The binder covers a surface of a lipocalin-like domain-containing protein from Betaproteobacteria that is built mostly from beta strands. Valines, leucines and threonines make up much of this surface, with a few charged side chains alongside.

Target sequence: MRLRRAAAGALLMLGSAFTQAGEPAPFTGTWSVSWCNKARPDQACGGFTVHLLQQGSRLCGAHSGATPNLSRLDEGGDQSIVGTVVADTAVLTIRSGRNDSVHLVTAHLQGGALDWQLTDTVLKSDTDTEVIPTREELTKAATAAPAQGFDDMQKACRAHWQTGR

Starting binder sequence: SREEILRKLIRELERIYEELAEEIEELGEKFPGDLERFRRELRDISERFKDKFEEAKRRAREELRAA

Backbone model:
């Protein structure tokens, strides 16, 4: 009788309750892209990395970036990103550790990636080429690897939220 | 002194950044699920804070000229 398979299918439909219970912070993680100069494969690749921690609608994080051959760096320290999440979209501030510029970024989750777009610059640098990208697609790091940069960010972000900032 | 003026500017820029960050954090709590209102408020925040940052820089430039 096909009703036993339909009953099993109905039990699988209870899986929606499991997804609701287990999905509190989809932006949390380490997100990155590599920038390599293919004409100089002997040079170190650059890249852009953000560590994000989500708690409810609150978002906090840190960034690091480097152009190929590590010729330009932008290190945000342990906490350089603050923002909020509405549905699958994040809006955040990011402060450059290189030139102190401040930008607004809209990012959204799409297909397991983080689609990053700088939407405004609220404090402009006088001189410099920015390392923080205008637009990127960042991929999520496998969970096991990048403990120290994420852990340092997590400590700073929890402290920031504890002070009521 | 010039050094004192520049330290004052740095602290003022930090204070303005902290205010911006707080307004962005609070924005998601104010209008849950209202994306259009969220976007309007975000634009207002952006324009106001551009003006705040520029005014702080303008004041520092005036003080440096007077020093």
């Amino acid at each position: 009788m096909r009703l036993r398979r339909a009953a099993a299918g109905a039990l699988l439909m209870l899986g929606s309750a499991f997804t609701q219970a287990g999905e509190p912070a989809p932006f949390t993680g380490t997100w990155s892209v590599s920038w390599c100069n293919k004409a100089r494969p002997d040079q170190a690749c650059g890249g852009f990395t953000v560590h994000l921690l989500q708690q409810g609608s609150r978002l906090c994080g840190a960034h690091s970036g480097a152009t190929p051959n590590l010729s330009r760096l932008d290190e945000g320290g342990d906490q350089s990103i603050v923002g909020t999440v509405v549905a699958d979209t994040a809006v955040l501030t990011i402060r450059s550790g290189r030139n102190d510029s401040v930008h607004l970024v809209t990012a959204h989750l799409q297909g397991g990636a983080l689609d990053w777009q700088l939407t405004d610059t609220v404090l402009k640098s006088d001189t410099d080429t920015e390392v923080i990208p205008t637009r990127e697609e960042l991929t999520k790091a496998a969970t096991a690897a990048p403990a120290q940069g994420f852990d340092d960010m997590q400590k700073a972000c929890r402290a920031h939220w504890q002070t009521g900032r | 002194s010039r050094e004192e003026i520049l330290r004052k500017l740095i602290r003022e820029l930090e204070r303005i950044y902290e205010e911006l960050a707080e307004e962005i954090e609070e924005l998601g709590e104010k209008f849950p699920g209202d994306l259009e209102r969220f976007r309007r408020e975000l634009r207002d925040i952006s324009e106001r804070f551009k003006d705040k940052f520029e005014e702080a820089k303008r004041r520092a430039r005036e003080e440096l000229r007077a020093a």

The binder is a 67-residue minibinder with two helices joined by a loop. Helix 1 lies against target V82, T93 and R95, while helix 2 runs from target V86 and V91 to D120, V122 and L123. All structures and effects on binding are computed with a model rather than measured. Each trial edits the best design so far, and edits are carried forward only when they improve on it.

## Trial 1: Y17Q/E18L

The helix 1 edits Y17Q/E18L are predicted to be harmful. Binder Y17 rests against target R95 and V102 and hydrogen-bonds to the S80 backbone, while binder E18 forms a salt bridge with target R165. The edited binder sits differently, with its glutamine against target T84 and V91 and its leucine against R58 and T84. Losing the polar contacts may contribute, but the edits cannot be separated.

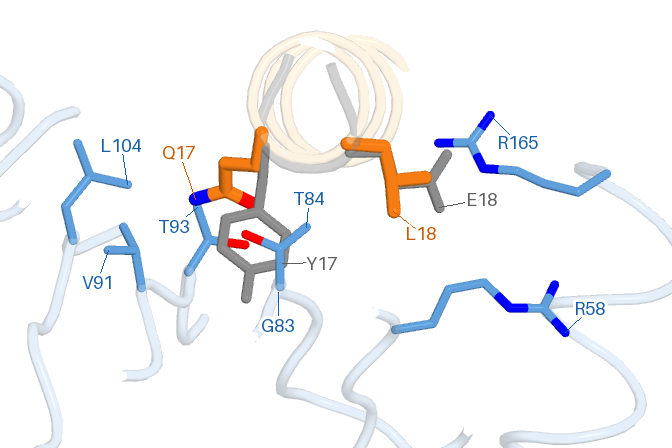
Y17Q/E18L, with the old binder laid onto the new pose, old side chains in gray, new ones in orange, and target residues including R58, T84 and V91 in blue. Throughout, dashed lines are the polar contacts of just the one model drawn; some don't hold up in repeat predictions, and the text doesn't count them.

## Trial 2: A21G/I24R

With A21G/I24R in helix 1, predicted binding is much weaker. Binder A21 originally meets target V82, and binder I24 lies over target G83, T93 and L104. In the altered pose, the glycine grazes target S57 and T84 and the arginine reaches V86. A long, charged side chain probably fits poorly at the isoleucine's site, and glycine may loosen the helix.

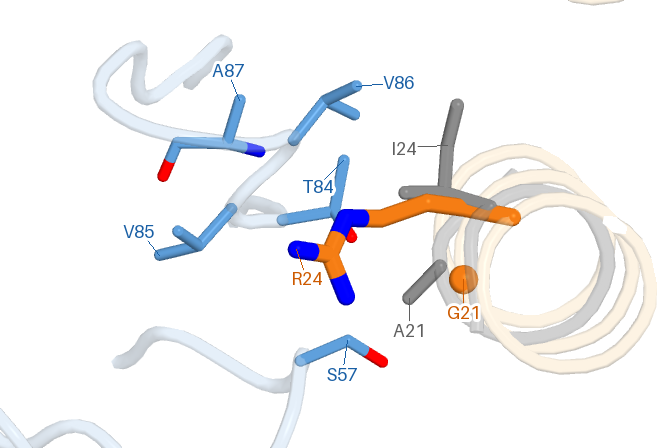
A21G/I24R near target S57, T84 and V86, with the old binder laid onto the new pose.

## Trial 3: E14Q/F53V

E14Q/F53V is predicted to be very harmful. In helix 1, the salt bridge from binder E14 to target R95 becomes a hydrogen bond. In helix 2, valine hardly reaches target V122 and L123, which the phenylalanine ring covers. Binder L20 gains contact with target V122, apparently too little to make up for these losses.

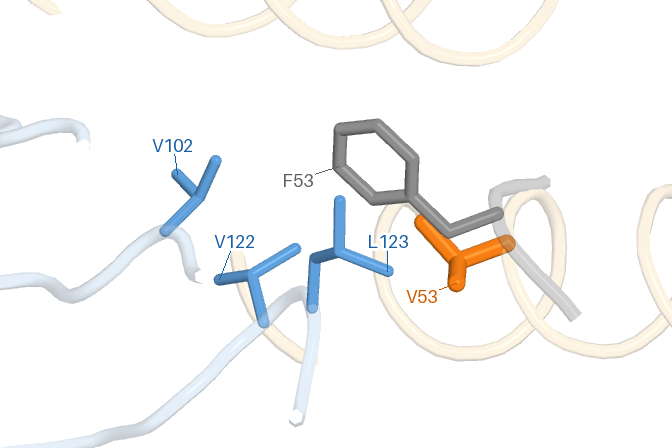
F53V beside target V102, V122 and L123.

## Trial 4: E29L/L42P

Predicted binding is weaker with E29L/L42P. Binder E29 in helix 1 only brushes target S57 and R58, whereas binder L42 in helix 2 leans on target V91. The pose changes, and neither replacement keeps a lasting contact. Proline lacks the backbone hydrogen-bond donor that a helix uses, making it a plausible cause.

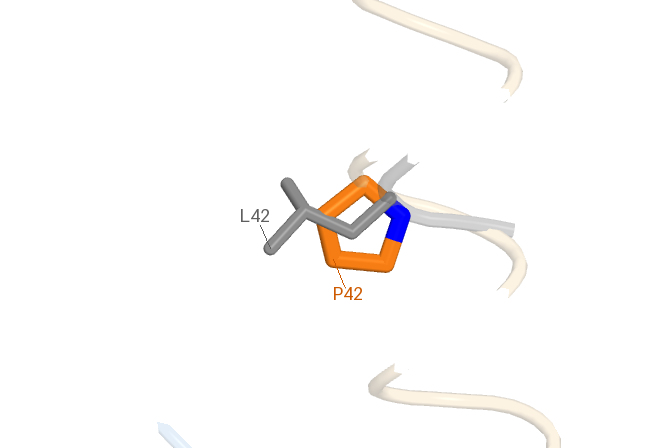
L42P, with the old binder laid onto the new pose and no target residue near enough to draw.

## Trial 5: L20N/L42R

L20N/L42R makes predicted binding far weaker. The binder's L20 in helix 1 and L42 in helix 2 touch target T93 and V91, respectively. The variant cannot be placed reliably, so its contacts are unknown. Replacing both leucines with polar or charged residues may disturb the interface, the pairing of the helices, or both.

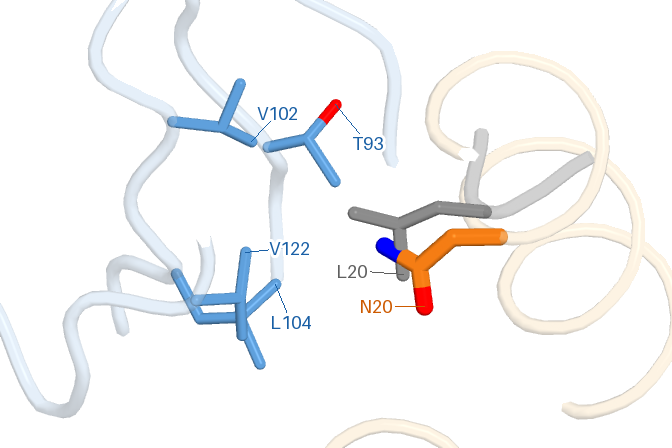
L20N near target T93, V102, L104 and V122, with the variant laid onto the earlier design's pose.

## Trial 6: E14W/A21V

E14W/A21V in helix 1 is predicted to be harmless, with no clear gain. Tryptophan lies against target R95 in place of the salt bridge, and valine keeps alanine's contact with target V82. Aromatic rings can interact favorably with arginine, so one useful contact may be replacing another.

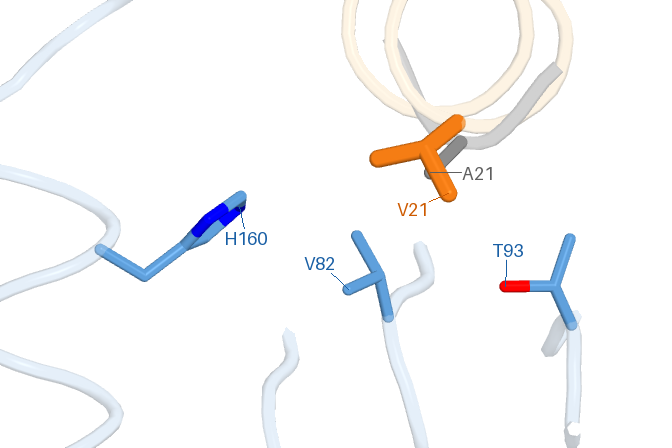
A21V beside target V82, T93 and H160.

## Trial 7: G28A/E29K

Predicted binding is about the same after G28A/E29K, near the end of helix 1. Binder G28 skims target T84 and V86, and alanine makes fuller contact with T84. The lysine gives up glutamate's faint contact with target S57 and R58. These small exchanges appear to matter little.

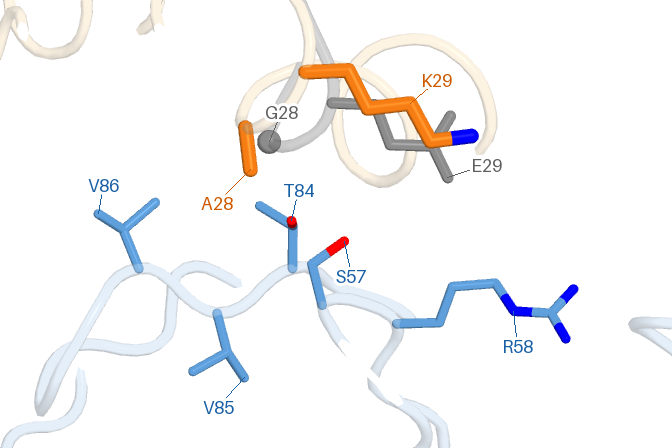
G28A/E29K near target S57, R58, T84 and V86.

## Trial 8: E18M/L20A

The helix 1 pair E18M/L20A is predicted to be harmless. Methionine loses the salt bridge to target R165 and just reaches H160, while alanine loses leucine's contact with target T93. Binder I24 and L42 leave target T93 and V91, but binder P32 in the loop gains a backbone hydrogen bond with target A87. Neither original side chain seems essential, though the new bond may compensate.

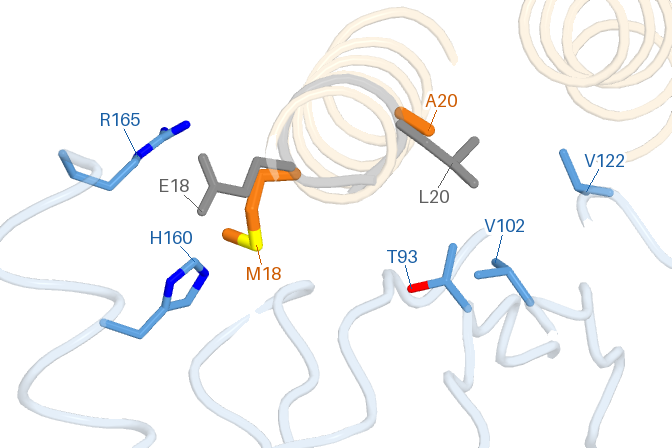
E18M/L20A with target T93, V102, V122, H160 and R165.

## Trial 9: L20I/K50Q

L20I/K50Q gives weaker predicted binding. Binder position 20 shifts its contact from target T93 to V122. In helix 2, glutamine preserves lysine's contact with target V122 but cannot form its salt bridge to D120. That loss may explain the result, even though binder E47 no longer sits close to the like charge of target D120.

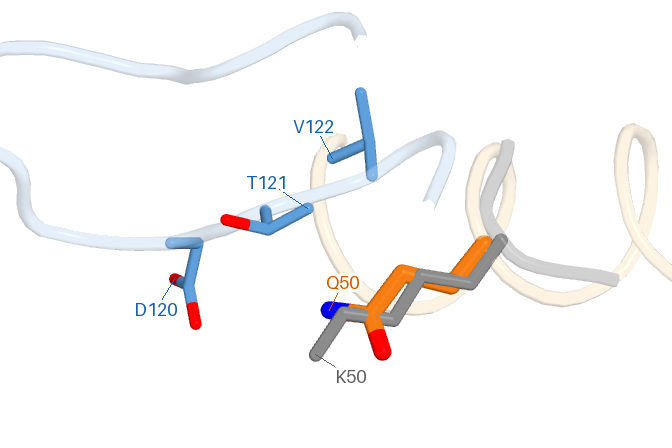
K50Q beside target D120, T121 and V122.

## Trial 10: E25F/F38N

E25F/F38N is predicted to be strongly harmful. In helix 1, binder E25 touches target V82 and hydrogen-bonds to W161; phenylalanine trades that bond for broader contact across target C60, V82, H160 and W161. In helix 2, binder F38 covers target T84, V86 and V91, whereas asparagine reaches only V86. A polar amide on this largely nonpolar patch may be costly, as may the lost hydrogen bond.

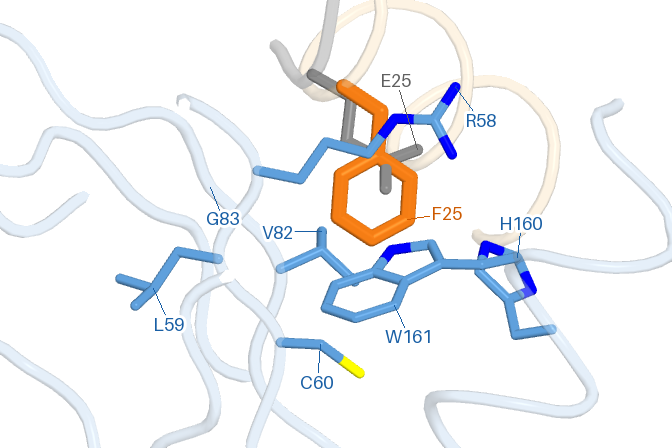
E25F among target C60, V82, H160 and W161.

## Trial 11: Y17Q/D51G

Y17Q/D51G is predicted to be helpful, and this variant becomes the best design so far. Glutamine keeps tyrosine's contact with target V102 but drops those with S80 and R95. Binder position 51, in helix 2, has no persistent contact before or after.

Elsewhere, binder L20 gains target V122 and binder P32 forms a backbone hydrogen bond with target A87, while binder I24 and L42 draw back from target T93 and V91. The gain may come from this resettling, although similar shifts bring none in trial 8. Y17Q also appears in trial 1 with the opposite outcome, so its partner edit matters.

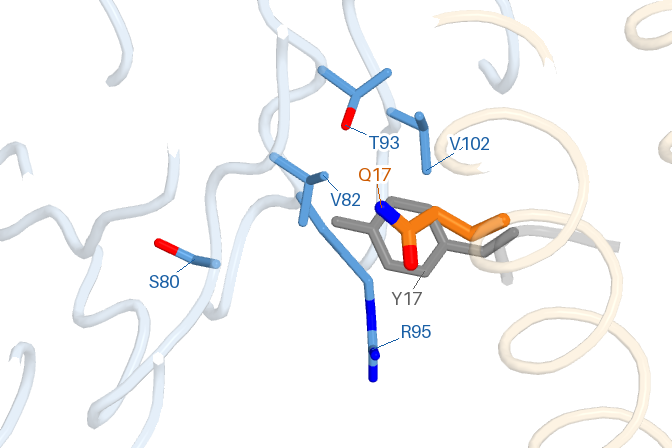
Y17Q near target S80, R95 and V102.

## Trial 12: G28A/F49H

Adding G28A/F49H weakens predicted binding. Binder G28 lightly touches target T84 and V86, as binder F49 in helix 2 does target V122. The pose changes, and neither new residue holds a contact. Since G28A is tolerated in trial 7, suspicion falls on the more polar histidine, perhaps through the binder's own packing, though the backgrounds differ.

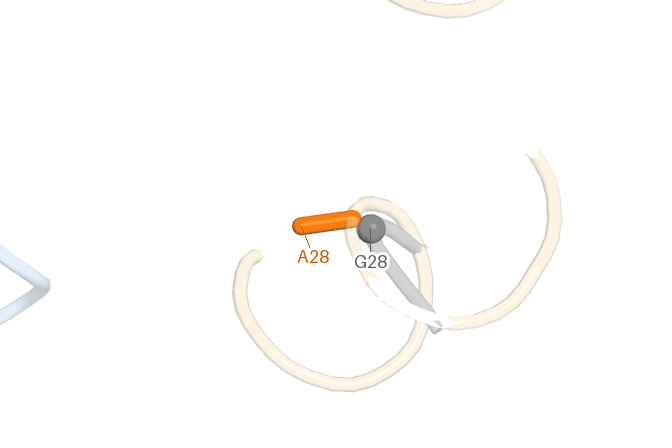
G28A, with the old binder laid onto the new pose and no target residue within drawing distance.

## Trial 13: I24N/P32V

Predicted binding is far weaker with I24N/P32V. Binder I24 sits loosely over target T84, V91, T93 and L104, and binder P32 makes the backbone bond to target A87. No dependable pose emerges for the variant. As with arginine in trial 2, a hydrophilic residue may be ill suited to position 24, and removing proline may also relax the loop.

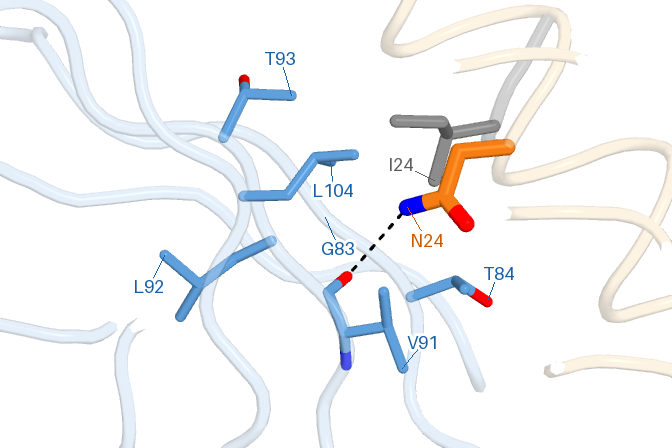
I24N with target T84, V91, T93 and L104.

## Trial 14: K50E/R61Q

In helix 2, K50E/R61Q is predicted to be very harmful. Glutamate still touches target V122, but puts a negative charge beside D120 where lysine forms a salt bridge. Binder position 61 has no regular contact in either form, so the charge reversal is the likelier cause. Binder F53 and K57 gain target V102 and L123, while binder L20 leaves target V122.

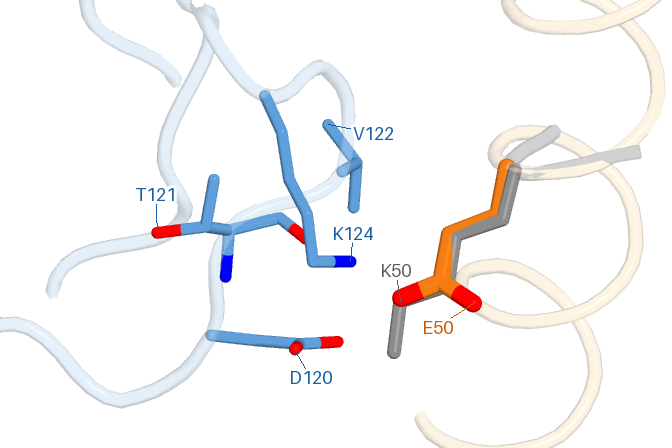
K50E beside target D120, V122 and K124.

## Trial 15: Q17L/K50A

Q17L/K50A leaves predicted binding essentially unchanged. Alanine loses lysine's contacts with target D120 and V122, and binder position 17 moves from target V102 to T84, V91 and L92. The binder adopts another pose, in which the leucine's nonpolar contacts may offset the missing salt bridge. The result therefore says little about lysine's value in the earlier pose.

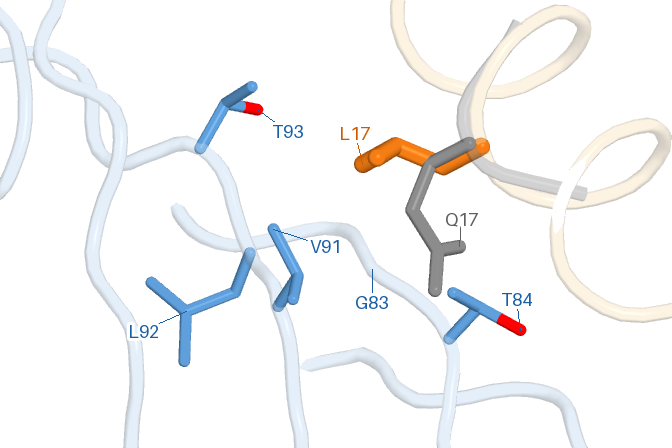
Q17L near target T84, V91 and L92, with the old binder laid onto the new pose.

## Trial 16: E14W/R39M

With E14W/R39M, predicted binding is stronger, and both edits join Y17Q/D51G in the best design so far. Tryptophan gives up the salt bridge to target R95 but stays against its side chain. In helix 2, binder R39 has no settled contact, whereas methionine reaches target T106. Because E14W brings no gain in trial 6, methionine is an appealing explanation, but neither edit is tested alone.

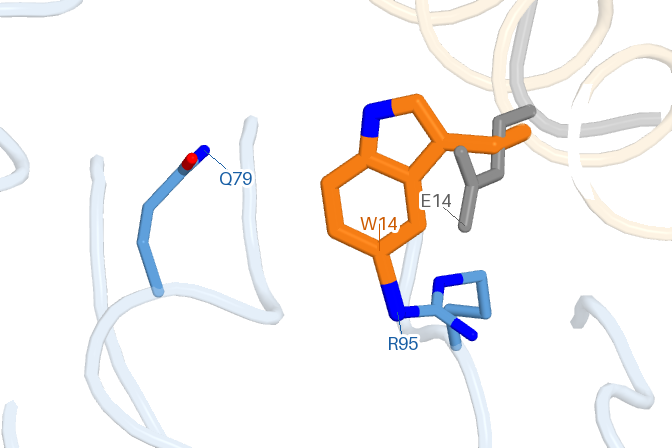
E14W beside target Q79 and R95.

## Trial 17: F38V/R61K

F38V/R61K in helix 2 is predicted to be harmless. Valine retains target V86 but loses T84 and V91, and lysine drops a glancing contact with target D126. Binder L42 takes up target V91, and binder E25 and G28 gain hydrogen bonds to target W161 and T84, while the contacts with target A87 and T106 disappear. Comparison with trial 10 suggests that nonpolar character may matter more than size at position 38.

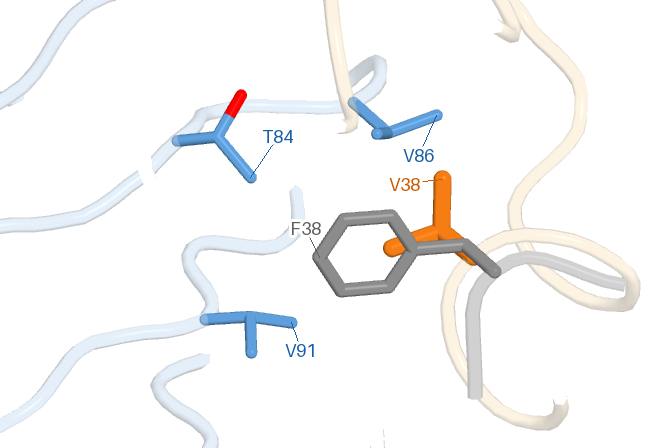
F38V against target T84, V86 and V91.

## Trial 18: I10Q/W14K

Predicted binding holds about level with I10Q/W14K in helix 1. Binder I10 has no consistent partner, but glutamine hydrogen-bonds to target D100. Lysine replaces the tryptophan's contact with a like charge beside target R95. The new bond may balance the repulsion, or position 14 may simply be permissive.

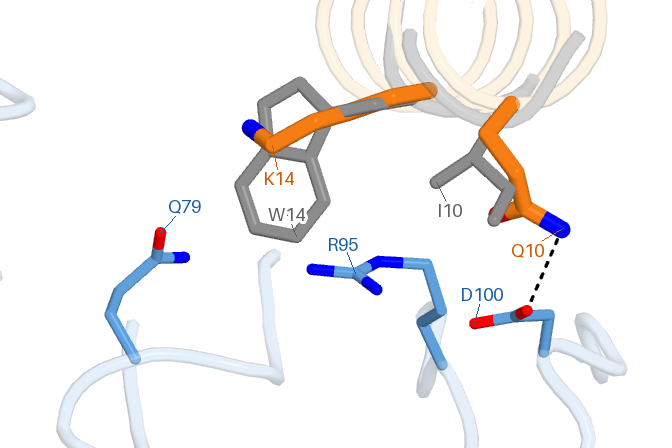
I10Q/W14K near target Q79, R95 and D100.

## Trial 19: E22N/K50I

E22N/K50I is predicted to be harmful. In helix 1, binder position 22 goes from no stable contact to brushing target R165. Isoleucine keeps lysine's contact with target V122 but loses the salt bridge to D120, the probable cost given trials 9 and 14. Binder L20 also leaves target V122, and a new salt bridge between binder E25 and target R58 does not rescue the design.

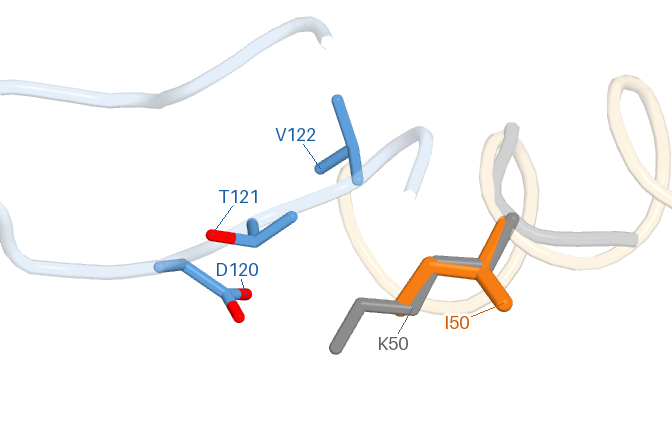
K50I beside target D120, T121 and V122.

## The final design

The best design overall comes from trial 16 and carries E14W/Y17Q/R39M/D51G. Its predicted binding is much stronger than that of the starting binder, and its interface is modelled with confidence.

Final binder sequence: SREEILRKLIRELWRIQEELAEEIEELGEKFPGDLERFMRELRDISERFKGKFEEAKRRAREELRAA

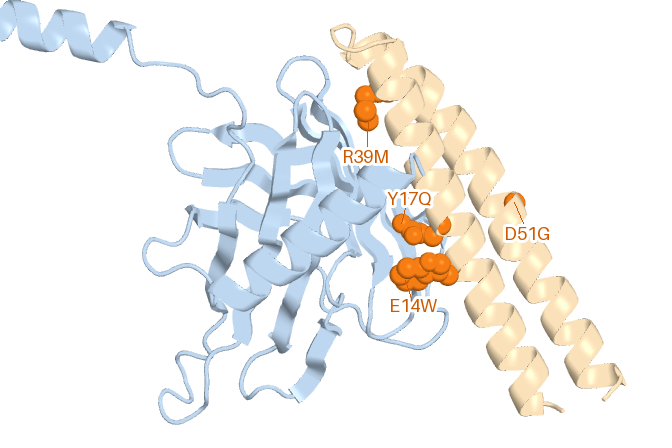
The whole final complex, with the target in pale blue, the binder in pale orange, and side chains that differ from the start as orange spheres.

## What this target wants from a binder

The predictions favor nonpolar side chains spread across the target's strands, although paired edits make each assignment an inference. Binder F53 covers target V122 and L123, where a large ring appears useful. Binder F38 covers target T84, V86 and V91, and valine is tolerated in its place. Binder L13, L20, A21, L35, M39 and L42 extend this nonpolar face, and a hydrophobic residue seems preferred at position 24 despite its light contact.

Among polar contacts, the predictions favor lysine at binder position 50, opposite target D120; its removal is tolerated only with a change of pose. The best design also has hydrogen bonds from binder S46 to target D120 and between the backbones of binder P32 and target A87. It places tryptophan at binder position 14 against target R95 and glutamine at 17 against target V102, though both positions accept alternatives.

The changes to avoid, as far as these predictions go, are a negative charge at binder position 50, a smaller side chain at 53, proline at 42, and polar or charged replacements at 20, 24, 38 and 42.